# Shaping a nanobody against a Clostridium PH domain protein

The target is a PH domain-containing protein from Clostridium, possibly just one domain of it. Its site combines a strand surface rich in tyrosines and aliphatic residues with a neighbouring helix.

Target sequence: MEGVELINEMPKATIKTNGIGGSHYSIGYFKLEGYGNTPIYIYRNSSPYLKIKLKDTYVFINGEKPDITKEYYGEIKEAIKR

Starting nanobody: QVQLVQSGGGLVQAGGSLRLSCAASVRSFVVLIFGWYRQAPGKQRELVADISLGRLTNYADSGKGRFTISRDNAKNTVYLQMNRLKPEDTAVYYCHALLVSGSVSEAWGQGTQVTVSS

Here is the predicted structure of the unmutated complex.
Amino acid sequence: MEGVELINEMPKATIKTNGIGGSHYSIGYFKLEGYGNTPIYIYRNSSPYLKIKLKDTYVFINGEKPDITKEYYGEIKEAIKR
Amino acid sequence: QVQLVQSGGGLVQAGGSLRLSCAASVRSFVVLIFGWYRQAPGKQRELVADISLGRLTNYADSGKGRFTISRDNAKNTVYLQMNRLKPEDTAVYYCHALLVSGSVSEAWGQGTQVTVSS
Repeated sequence: MEGVELINEMPKATIKTNGIGGSHYSIGYFKLEGYGNTPIYIYRNSSPYLKIKLKDTYVFINGEKPDITKEYYGEIKEAIKR
Repeated sequence: QVQLVQSGGGLVQAGGSLRLSCAASVRSFVVLIFGWYRQAPGKQRELVADISLGRLTNYADSGKGRFTISRDNAKNTVYLQMNRLKPEDTAVYYCHALLVSGSVSEAWGQGTQVTVSS
């Protein structure tokens, strides 16, 4: 069972429910197409993103730069194997 | 099993400061999100702040501007700096981690009492 995916584009947000949006960050809860009200912690315009599957919802996070996010993904993949 | 060990609580006068710490006990996992929650007597546990692996932070309104969450990824440790404390901040504070170790799971710390007197 995989709990994390690396994706190139965030789902579109339809409504900000309790979050902070700006030119560089989206943090908090956003209503995302196909996912509902979802917690995200993303640096905007810094694809890719980590999509993390929980029991009843998802969480989206990334690093400040693409290489950092890919490094996180590699670390997470290693942690899954253990 | 991952264990979260908390420290740093106690009794402080209103206007004072405290720093809470919470360390994860093993190195074979990745903490995706650390959080601090609190629970006052007779109330539901509520989020105070959380911080992602990428160090983006989210704060509840009750502590916004007074509390600062940070994390040290090398030490798997999260901190909550609480300034200008008020009697209303009195609660048991719990650290929380969303982590990967084989699969995605959650862990909670044992709780630390913070008491703010006037």

Numbering runs sequentially along each chain, not by an antibody scheme. All structures here are computer models, and the binding effects are predicted from them rather than measured.

Initially, the binder's CDR2 loop lies against target Tyr41, Tyr43 and Tyr72, while CDR1 and CDR3 meet around helix residue Ile76. Each mutant is built from, and compared with, the best design so far, called the working design.

## I33Y, L56S, G102R and S103G

Would this mutant bind more weakly than the starting design, or more strongly? Far more weakly, the model predicts.

Binder Leu56 lies among target tyrosines and isoleucines, which a small, polar serine would probably cover poorly. Ile33 and Gly102 also touch the target, unlike Ser103. No reliable pose emerges, so the blame cannot be divided.

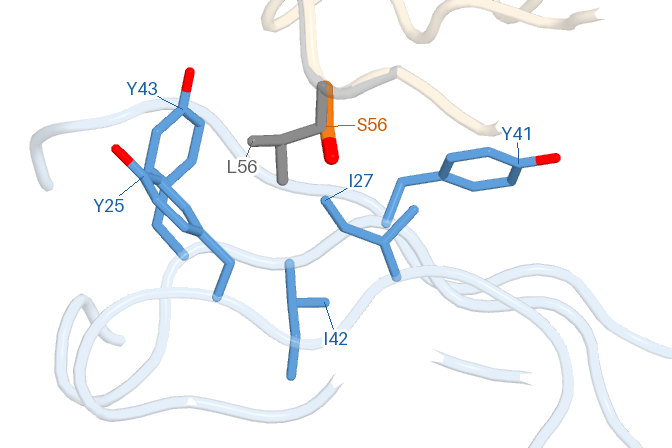
L56S is overlaid on the earlier pose, old side chain gray and new orange, with target Tyr25, Ile27, Tyr41, Ile42 and Tyr43 in blue. In every panel, a dashed line is a polar contact in that particular model; only those that persist from model to model count as bonds in the text.

## D50W, L56Y, S101V and V104Y

Do these replacements help or hurt? They are predicted to hurt badly.

Tryptophan removes the binder Asp50 carboxylate, a hydrogen-bond partner for target Tyr41, while tyrosines enlarge two side chains already against the target. Crowding is plausible, but the model cannot place this mutant with confidence.

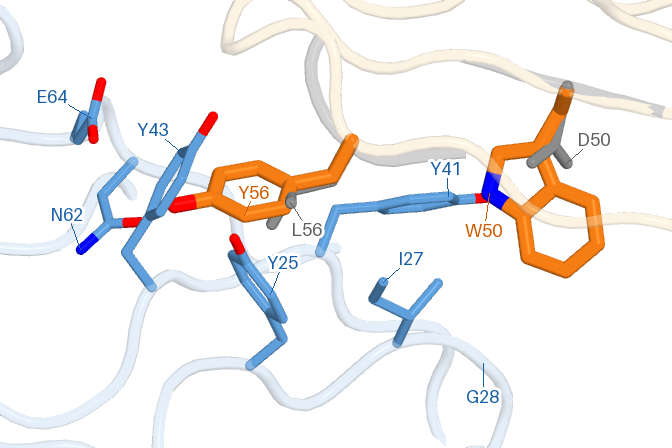
L56Y and D50W are overlaid on the earlier pose near target Ile27, Tyr41 and Tyr43.

## L98F

Is the effect of L98F on affinity positive, negative, or null? Positive, by prediction.

In CDR3, Leu98 touches target Leu54, and phenylalanine also reaches Pro39 and Val59. Binder Leu32 gains contact with Val59, and Ile33 with both, suggesting a better-filled hydrophobic patch. L98F enters the working design.

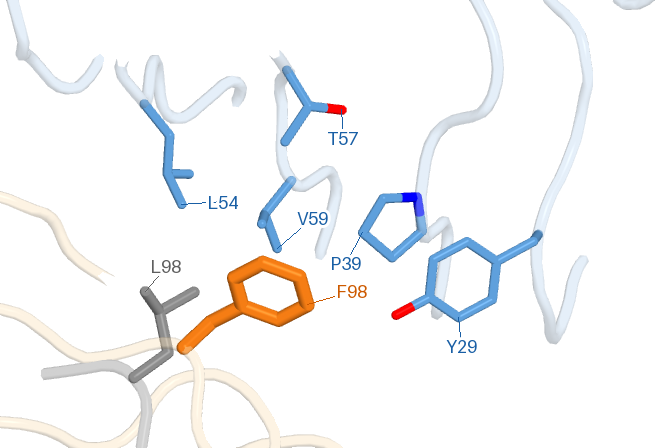
L98F is shown with target Pro39, Leu54 and Val59.

## S52A, L53G, F98L and G102E

If this mutant were made, would it lose grip on the target? Yes, its predicted grip loosens sharply.

Glycine removes the binder Leu53 side chain from target Ile61 and Tyr72, and the Phe98 ring goes too. Lost packing may matter, but there is no dependable pose to check.

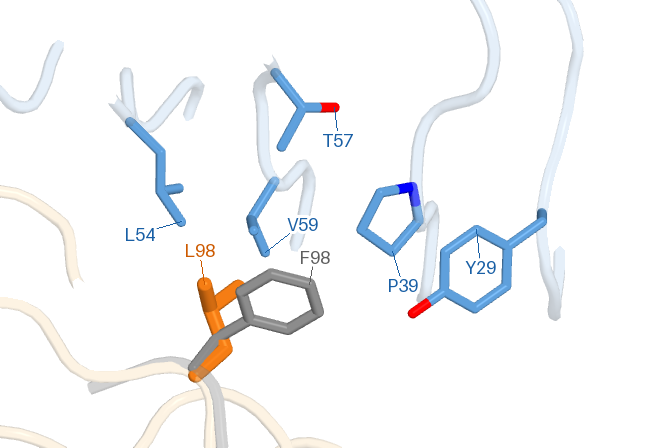
F98L is overlaid on the earlier pose near target Pro39, Leu54 and Val59.

## V30I, F98L and S101A

Would this combination bind more weakly than the working design, or more strongly? More weakly, the model suggests.

Binder Ile30 and Ala101 keep their predecessors' contacts. Leu98 retains only target Leu54, and CDR1's added contacts with Pro39 and Val59 vanish. That points toward the reversal, although V30I may contribute.

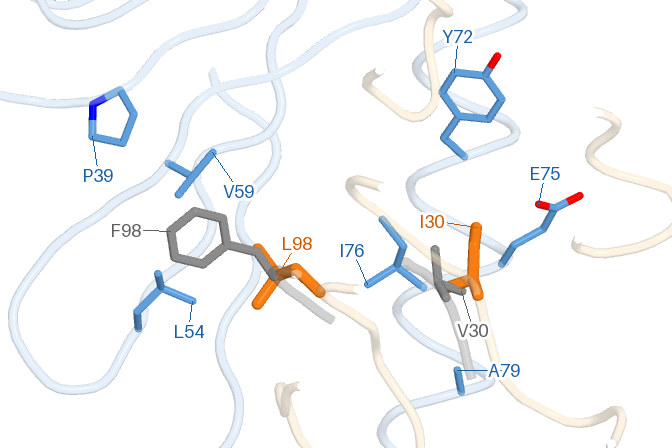
F98L and V30I are shown with target Pro39, Leu54, Val59, Glu75 and Ile76.

## D50F, L53I, N58V and V104Y

Does this set help or hurt? It hurts predicted binding greatly.

Binder Phe50 still lies against target Tyr41 but cannot supply aspartate's hydrogen bond. Tyr104 loses valine's contacts with target Ile52 and Leu54. The pose shifts, and binder Val30 leaves Glu75 and Ile76 for Ala79, further along the target helix.

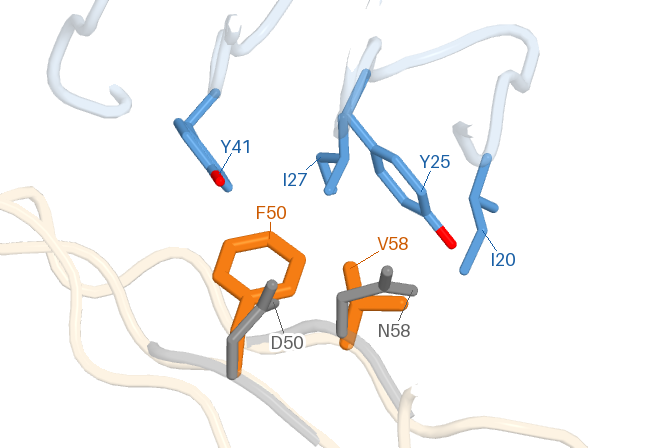
N58V and D50F appear near target Tyr25, Ile27 and Tyr41, with the earlier binder superimposed.

## V30I, R55G and N58L

Is the effect on affinity positive, negative, or null? Roughly null, as computed.

Binder Leu58 touches target Ile27 and Tyr41 just as asparagine does, and Ile30 keeps valine's helix contacts. Gly55 only grazes target Tyr43. Although binder Asp50 gains a hydrogen bond to target Tyr29, no benefit shows, and the working design stays.

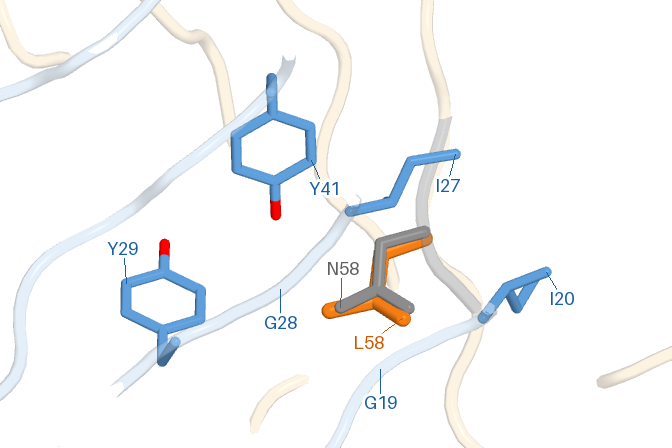
N58L is shown with target Ile20, Ile27 and Tyr41.

## L32N, D50S and F98L

Would this mutant lose its grip? Yes, a much looser hold is expected.

In CDR1, Leu32 nestles among target Ile52, Val59, Ile61 and Ile76, whose side chains offer asparagine's amide no hydrogen-bond partners. Binder Ser50 may also be too short to reach target Tyr41. Both explanations are inferences, since the pose is unresolved.

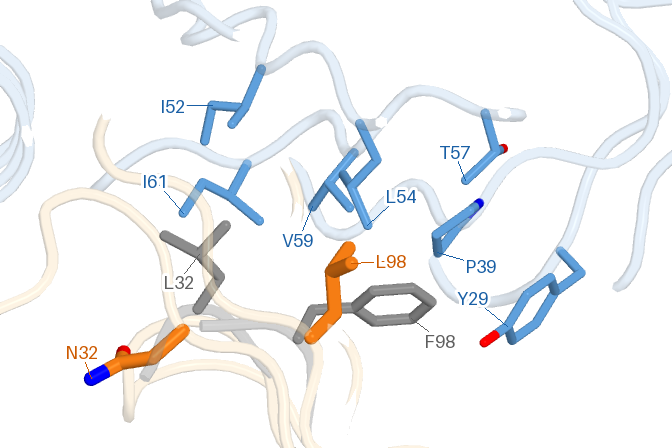
F98L and L32N are overlaid on the earlier pose near target Ile52, Leu54, Val59 and Ile61.

## S52H, L53F and N58F

Would binding be weaker or stronger with these replacements? Much weaker, according to the prediction.

All three put rings into CDR2, where smaller side chains already meet target Ile27, Tyr41, Ile61 and Tyr72. There may be too little room, though the mutant's placement is too uncertain to tell.

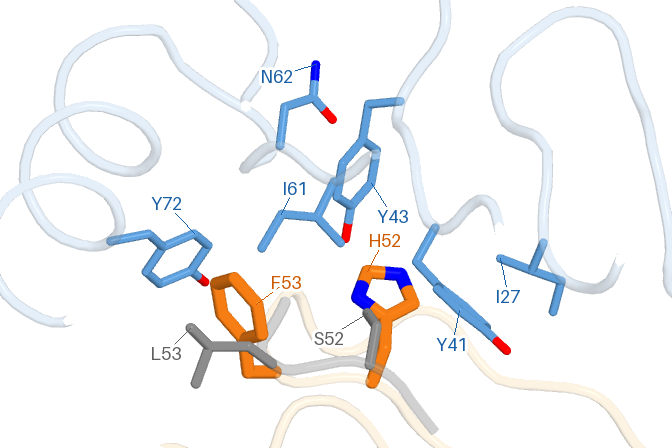
L53F and S52H are shown with target Tyr41, Ile61 and Tyr72.

## V30I

Does V30I alone help or hurt? It hurts considerably in the model.

The longer binder side chain keeps target Glu75 and Ile76 and adds Ala79. However, binder Leu32 loses target Ile61, and Val100 loses Ile76. The extra methyl may disturb neighbouring packing, but V30I also appears in the neutral mutant above, so its cost seems to depend on context.

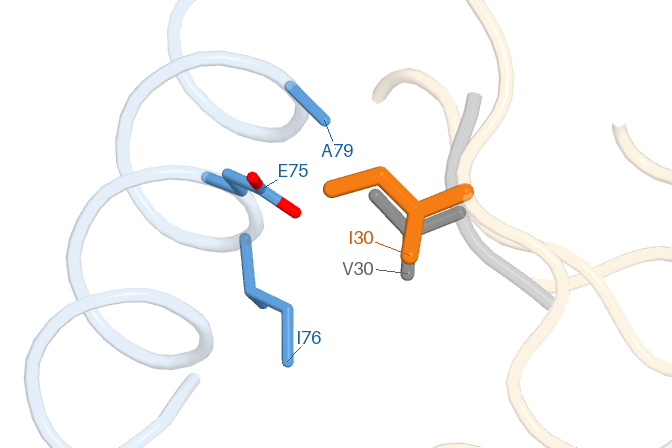
V30I is shown with target Glu75, Ile76 and Ala79.

## F29W, I33Y, L56M and E106I

Is the combined effect positive, negative, or null? Strongly negative for predicted affinity.

The nanobody adopts a different pose. Its Met56 keeps none of leucine's contacts, and Tyr33 holds target Tyr41 but loses Pro39 and Val59. New packing of binder Ile106 against target Gly28 and Tyr29 apparently cannot compensate.

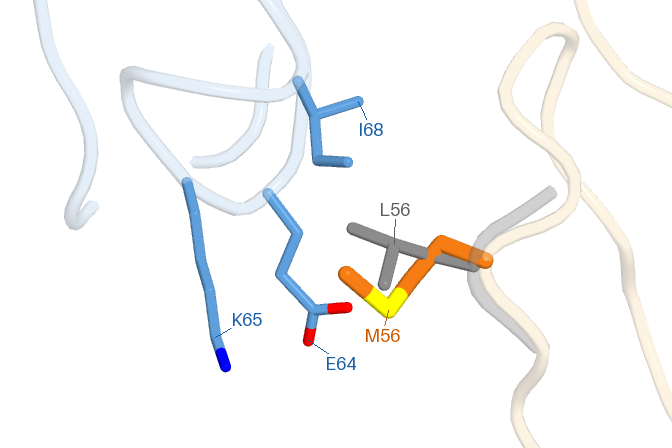
L56M appears with target Glu64, Lys65 and Ile68, the earlier binder superimposed.

## S52N, T57I and S101K

Would these replacements cost the nanobody its grip? Yes, its modelled grip slackens greatly.

Binder Ser52 sits against target Tyr41, whereas Thr57 and Ser101 only brush the target. Asparagine might crowd the tyrosine, but without a trustworthy pose the cause remains open.

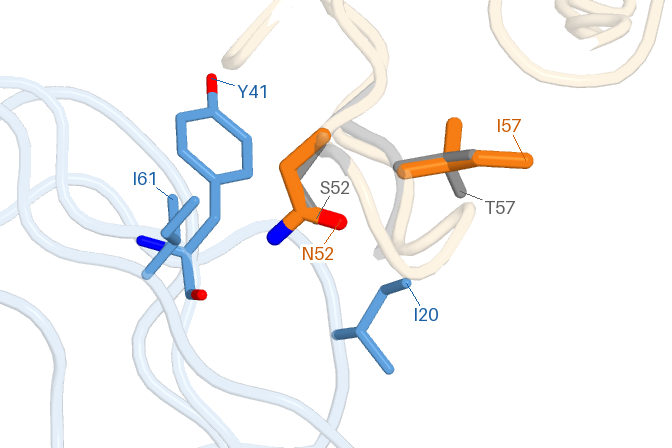
S52N and T57I are overlaid on the earlier pose near target Ile20, Tyr41 and Ile61.

## S101A

Would the S101A mutant bind more weakly or more strongly? Probably neither; the predictions are roughly equal.

Serine and alanine at this CDR3 position both skim target Ala79, so the hydroxyl seems to contribute little. The working design still carries only L98F.

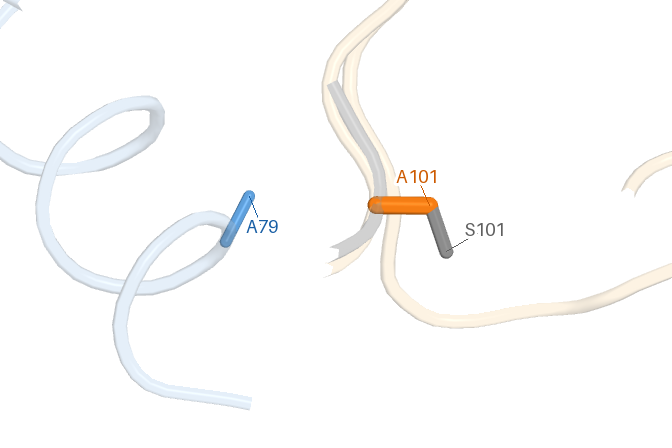
S101A is shown with target Ala79.

## V30I, N58L, S101A and S105P

Does this combination help or hurt? It is predicted to help.

Binder Pro105 rests on target Leu54, which serine scarcely reaches. Ala101 settles against target Ala79 and makes a backbone hydrogen bond to Glu2. Binder Ile30 adds Ala79, Leu58 keeps Ile27 but loses Tyr41, and Leu32 trades target Ile76 for Leu54. Target Ala79 also loses its contact with binder Val100 and its backbone bond to Gly102.

Proline, the only previously untried replacement, may stiffen CDR3 favorably, but no mutant isolates it. All four join the working design.

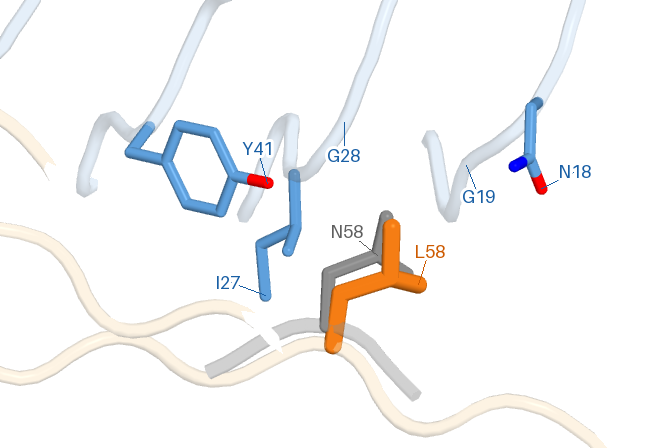
N58L is shown with target Asn18, Ile27 and Tyr41.

## I33L, L53H, L56V and F98L

Is the effect here positive, negative, or null? Negative, with a large computed loss.

The pose shifts, binder Leu33 loses target Pro39 and Val59, and the shorter Val56 no longer reaches target Tyr25. Binder His53 gains a hydrogen bond to Glu75 but gives up Ile61 and the backbone bond to Tyr72. The new polar contact seems poor compensation for lost packing.

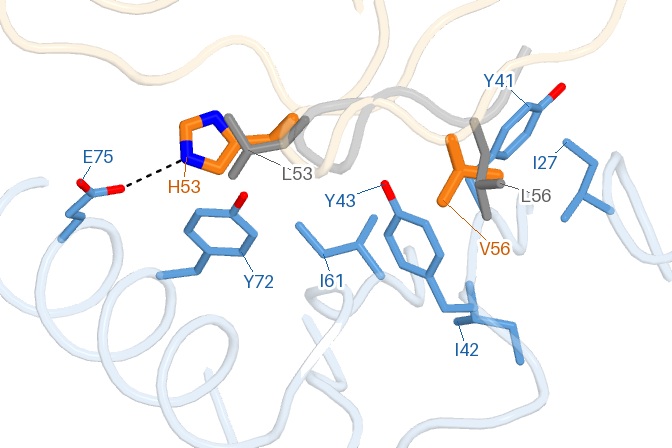
L56V and L53H are shown with target Tyr41, Tyr43, Tyr72 and Glu75.

## D50N, G54D, L56R and A101P

If made, would this mutant lose grip? Yes, it is expected to hold far more loosely.

Binder Gly54 and Ala101 make backbone hydrogen bonds to target Tyr43 and Glu2, which aspartate and proline could distort. Arg56 brings charge to a hydrophobic contact. No convincing pose is available to test these ideas.

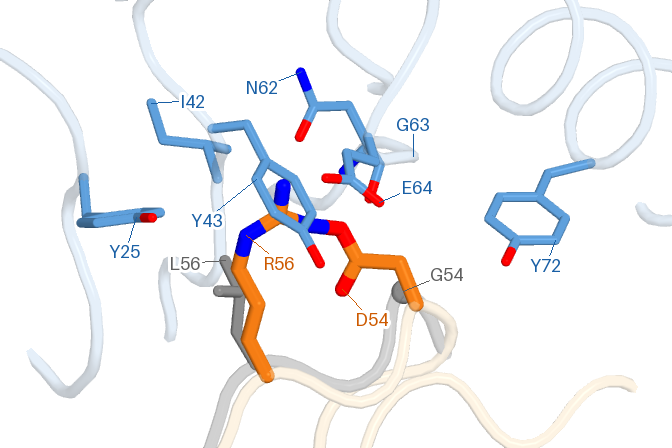
L56R and G54D are overlaid on the earlier pose near target Tyr25, Ile42 and Tyr43.

## F29V, F98L and G102S

Would this mutant bind more weakly than the working design, or more strongly? More strongly, the model predicts.

Binder Leu98 touches target Leu54 and Val59, where phenylalanine in the working design touches Pro39 and Leu54. Binder Val100 gains Glu2 and Leu54, while Ile33 loses Val59. Position 29 still lacks a lasting contact, and 102 still only grazes Glu2.

Leucine may suit the altered CDR3, but the contacts do not clearly explain the gain. All three replacements carry forward.

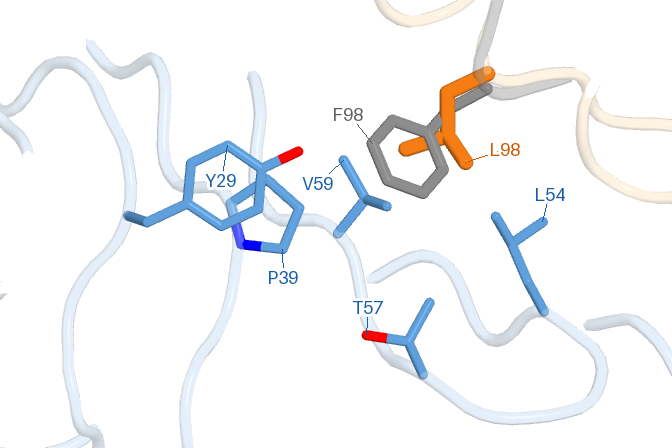
F98L is shown with target Pro39, Leu54 and Val59.

## L32R, G54D, L56A and L98I

Do these changes help or hurt? They hurt predicted binding severely.

Binder Leu32 is surrounded by target Ile52, Leu54, Val59 and Ile61, probably a costly place to bury arginine's charge. Alanine also removes most of Leu56's packing surface. The pose is uncertain, and no single replacement can be blamed.

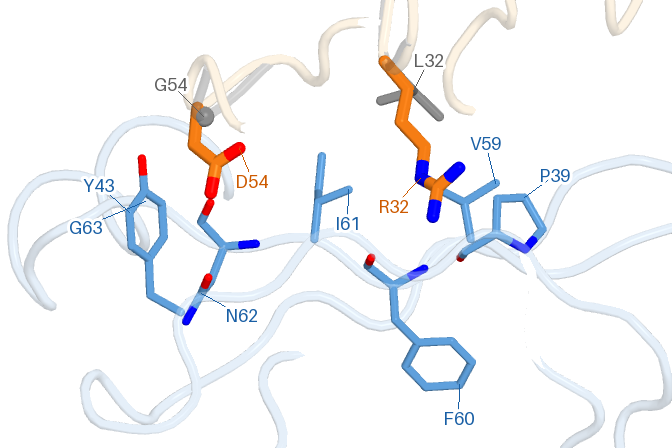
L32R and G54D are overlaid on the earlier pose near target Tyr43, Val59 and Ile61.

## L56G

Is the effect of L56G positive, negative, or null? Sharply negative, by prediction.

Glycine removes the binder side chain that spans target Tyr25, Ile27, Tyr41, Ile42 and Tyr43, and the model no longer finds a reliable pose. Because nothing else changes, this strongly suggests that Leu56 is an anchor.

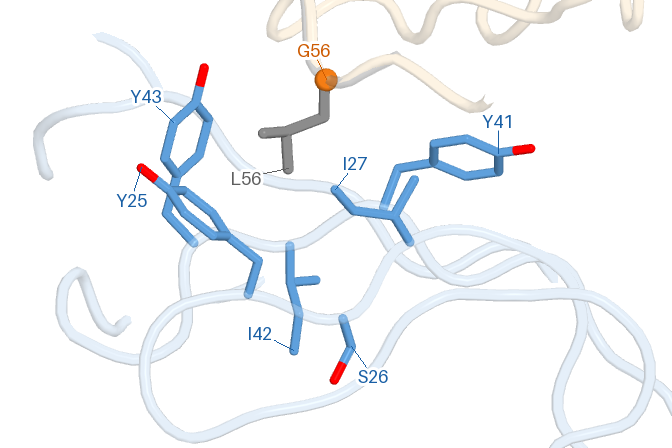
L56G is overlaid on the earlier pose near target Tyr25, Ile27, Tyr41, Ile42 and Tyr43.

## The resulting design

The best design carries F29V, V30I, N58L, S101A, G102S and S105P, with position 98 back at leucine. It is predicted to bind far better than the start, and its interface is modelled with confidence.

Final sequence: QVQLVQSGGGLVQAGGSLRLSCAASVRSVIVLIFGWYRQAPGKQRELVADISLGRLTLYADSGKGRFTISRDNAKNTVYLQMNRLKPEDTAVYYCHALLVASSVPEAWGQGTQVTVSS

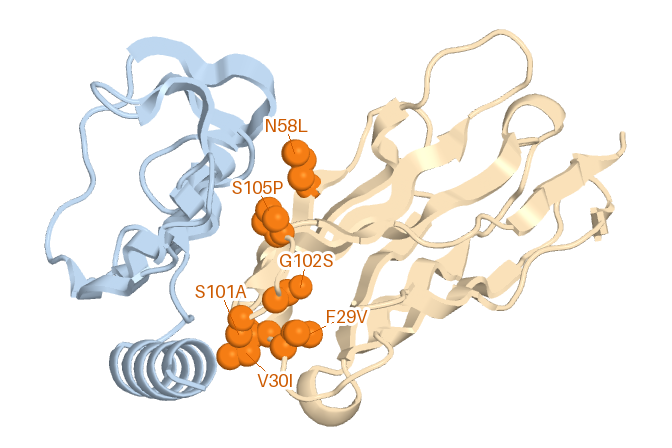
The whole complex shows the target in pale blue and the binder in pale orange, with side chains that differ from the start as orange spheres.

## What this target wants from a binder

The predictions favor aliphatic side chains on a largely hydrophobic surface. Binder Leu56, among the target's strand tyrosines, has the most direct support. Around it, the favored CDR2 keeps Asp50 hydrogen-bonded to target Tyr41, a small Ser52, and backbone bonds from Leu53 and Gly54 to target Tyr72 and Tyr43. In CDR1, Leu32 covers the target's aliphatic patch and Ile33 meets Pro39 and Tyr41. These other positions change only in combinations, so their individual importance is less certain.

The predicted gains all involve CDR3, where nonpolar Leu98, Val100 and Pro105 end up around target Leu54, with Ala101 against the helix. Choices between leucine and phenylalanine at binder position 98, or valine and isoleucine at 30, appear to depend on the surrounding sequence.

The predictions disfavor stripping away Leu56 and, more tentatively, putting polar or charged groups at binder positions 32 and 56, crowding CDR2 with rings, or giving up its hydrogen bonds to the target's tyrosines.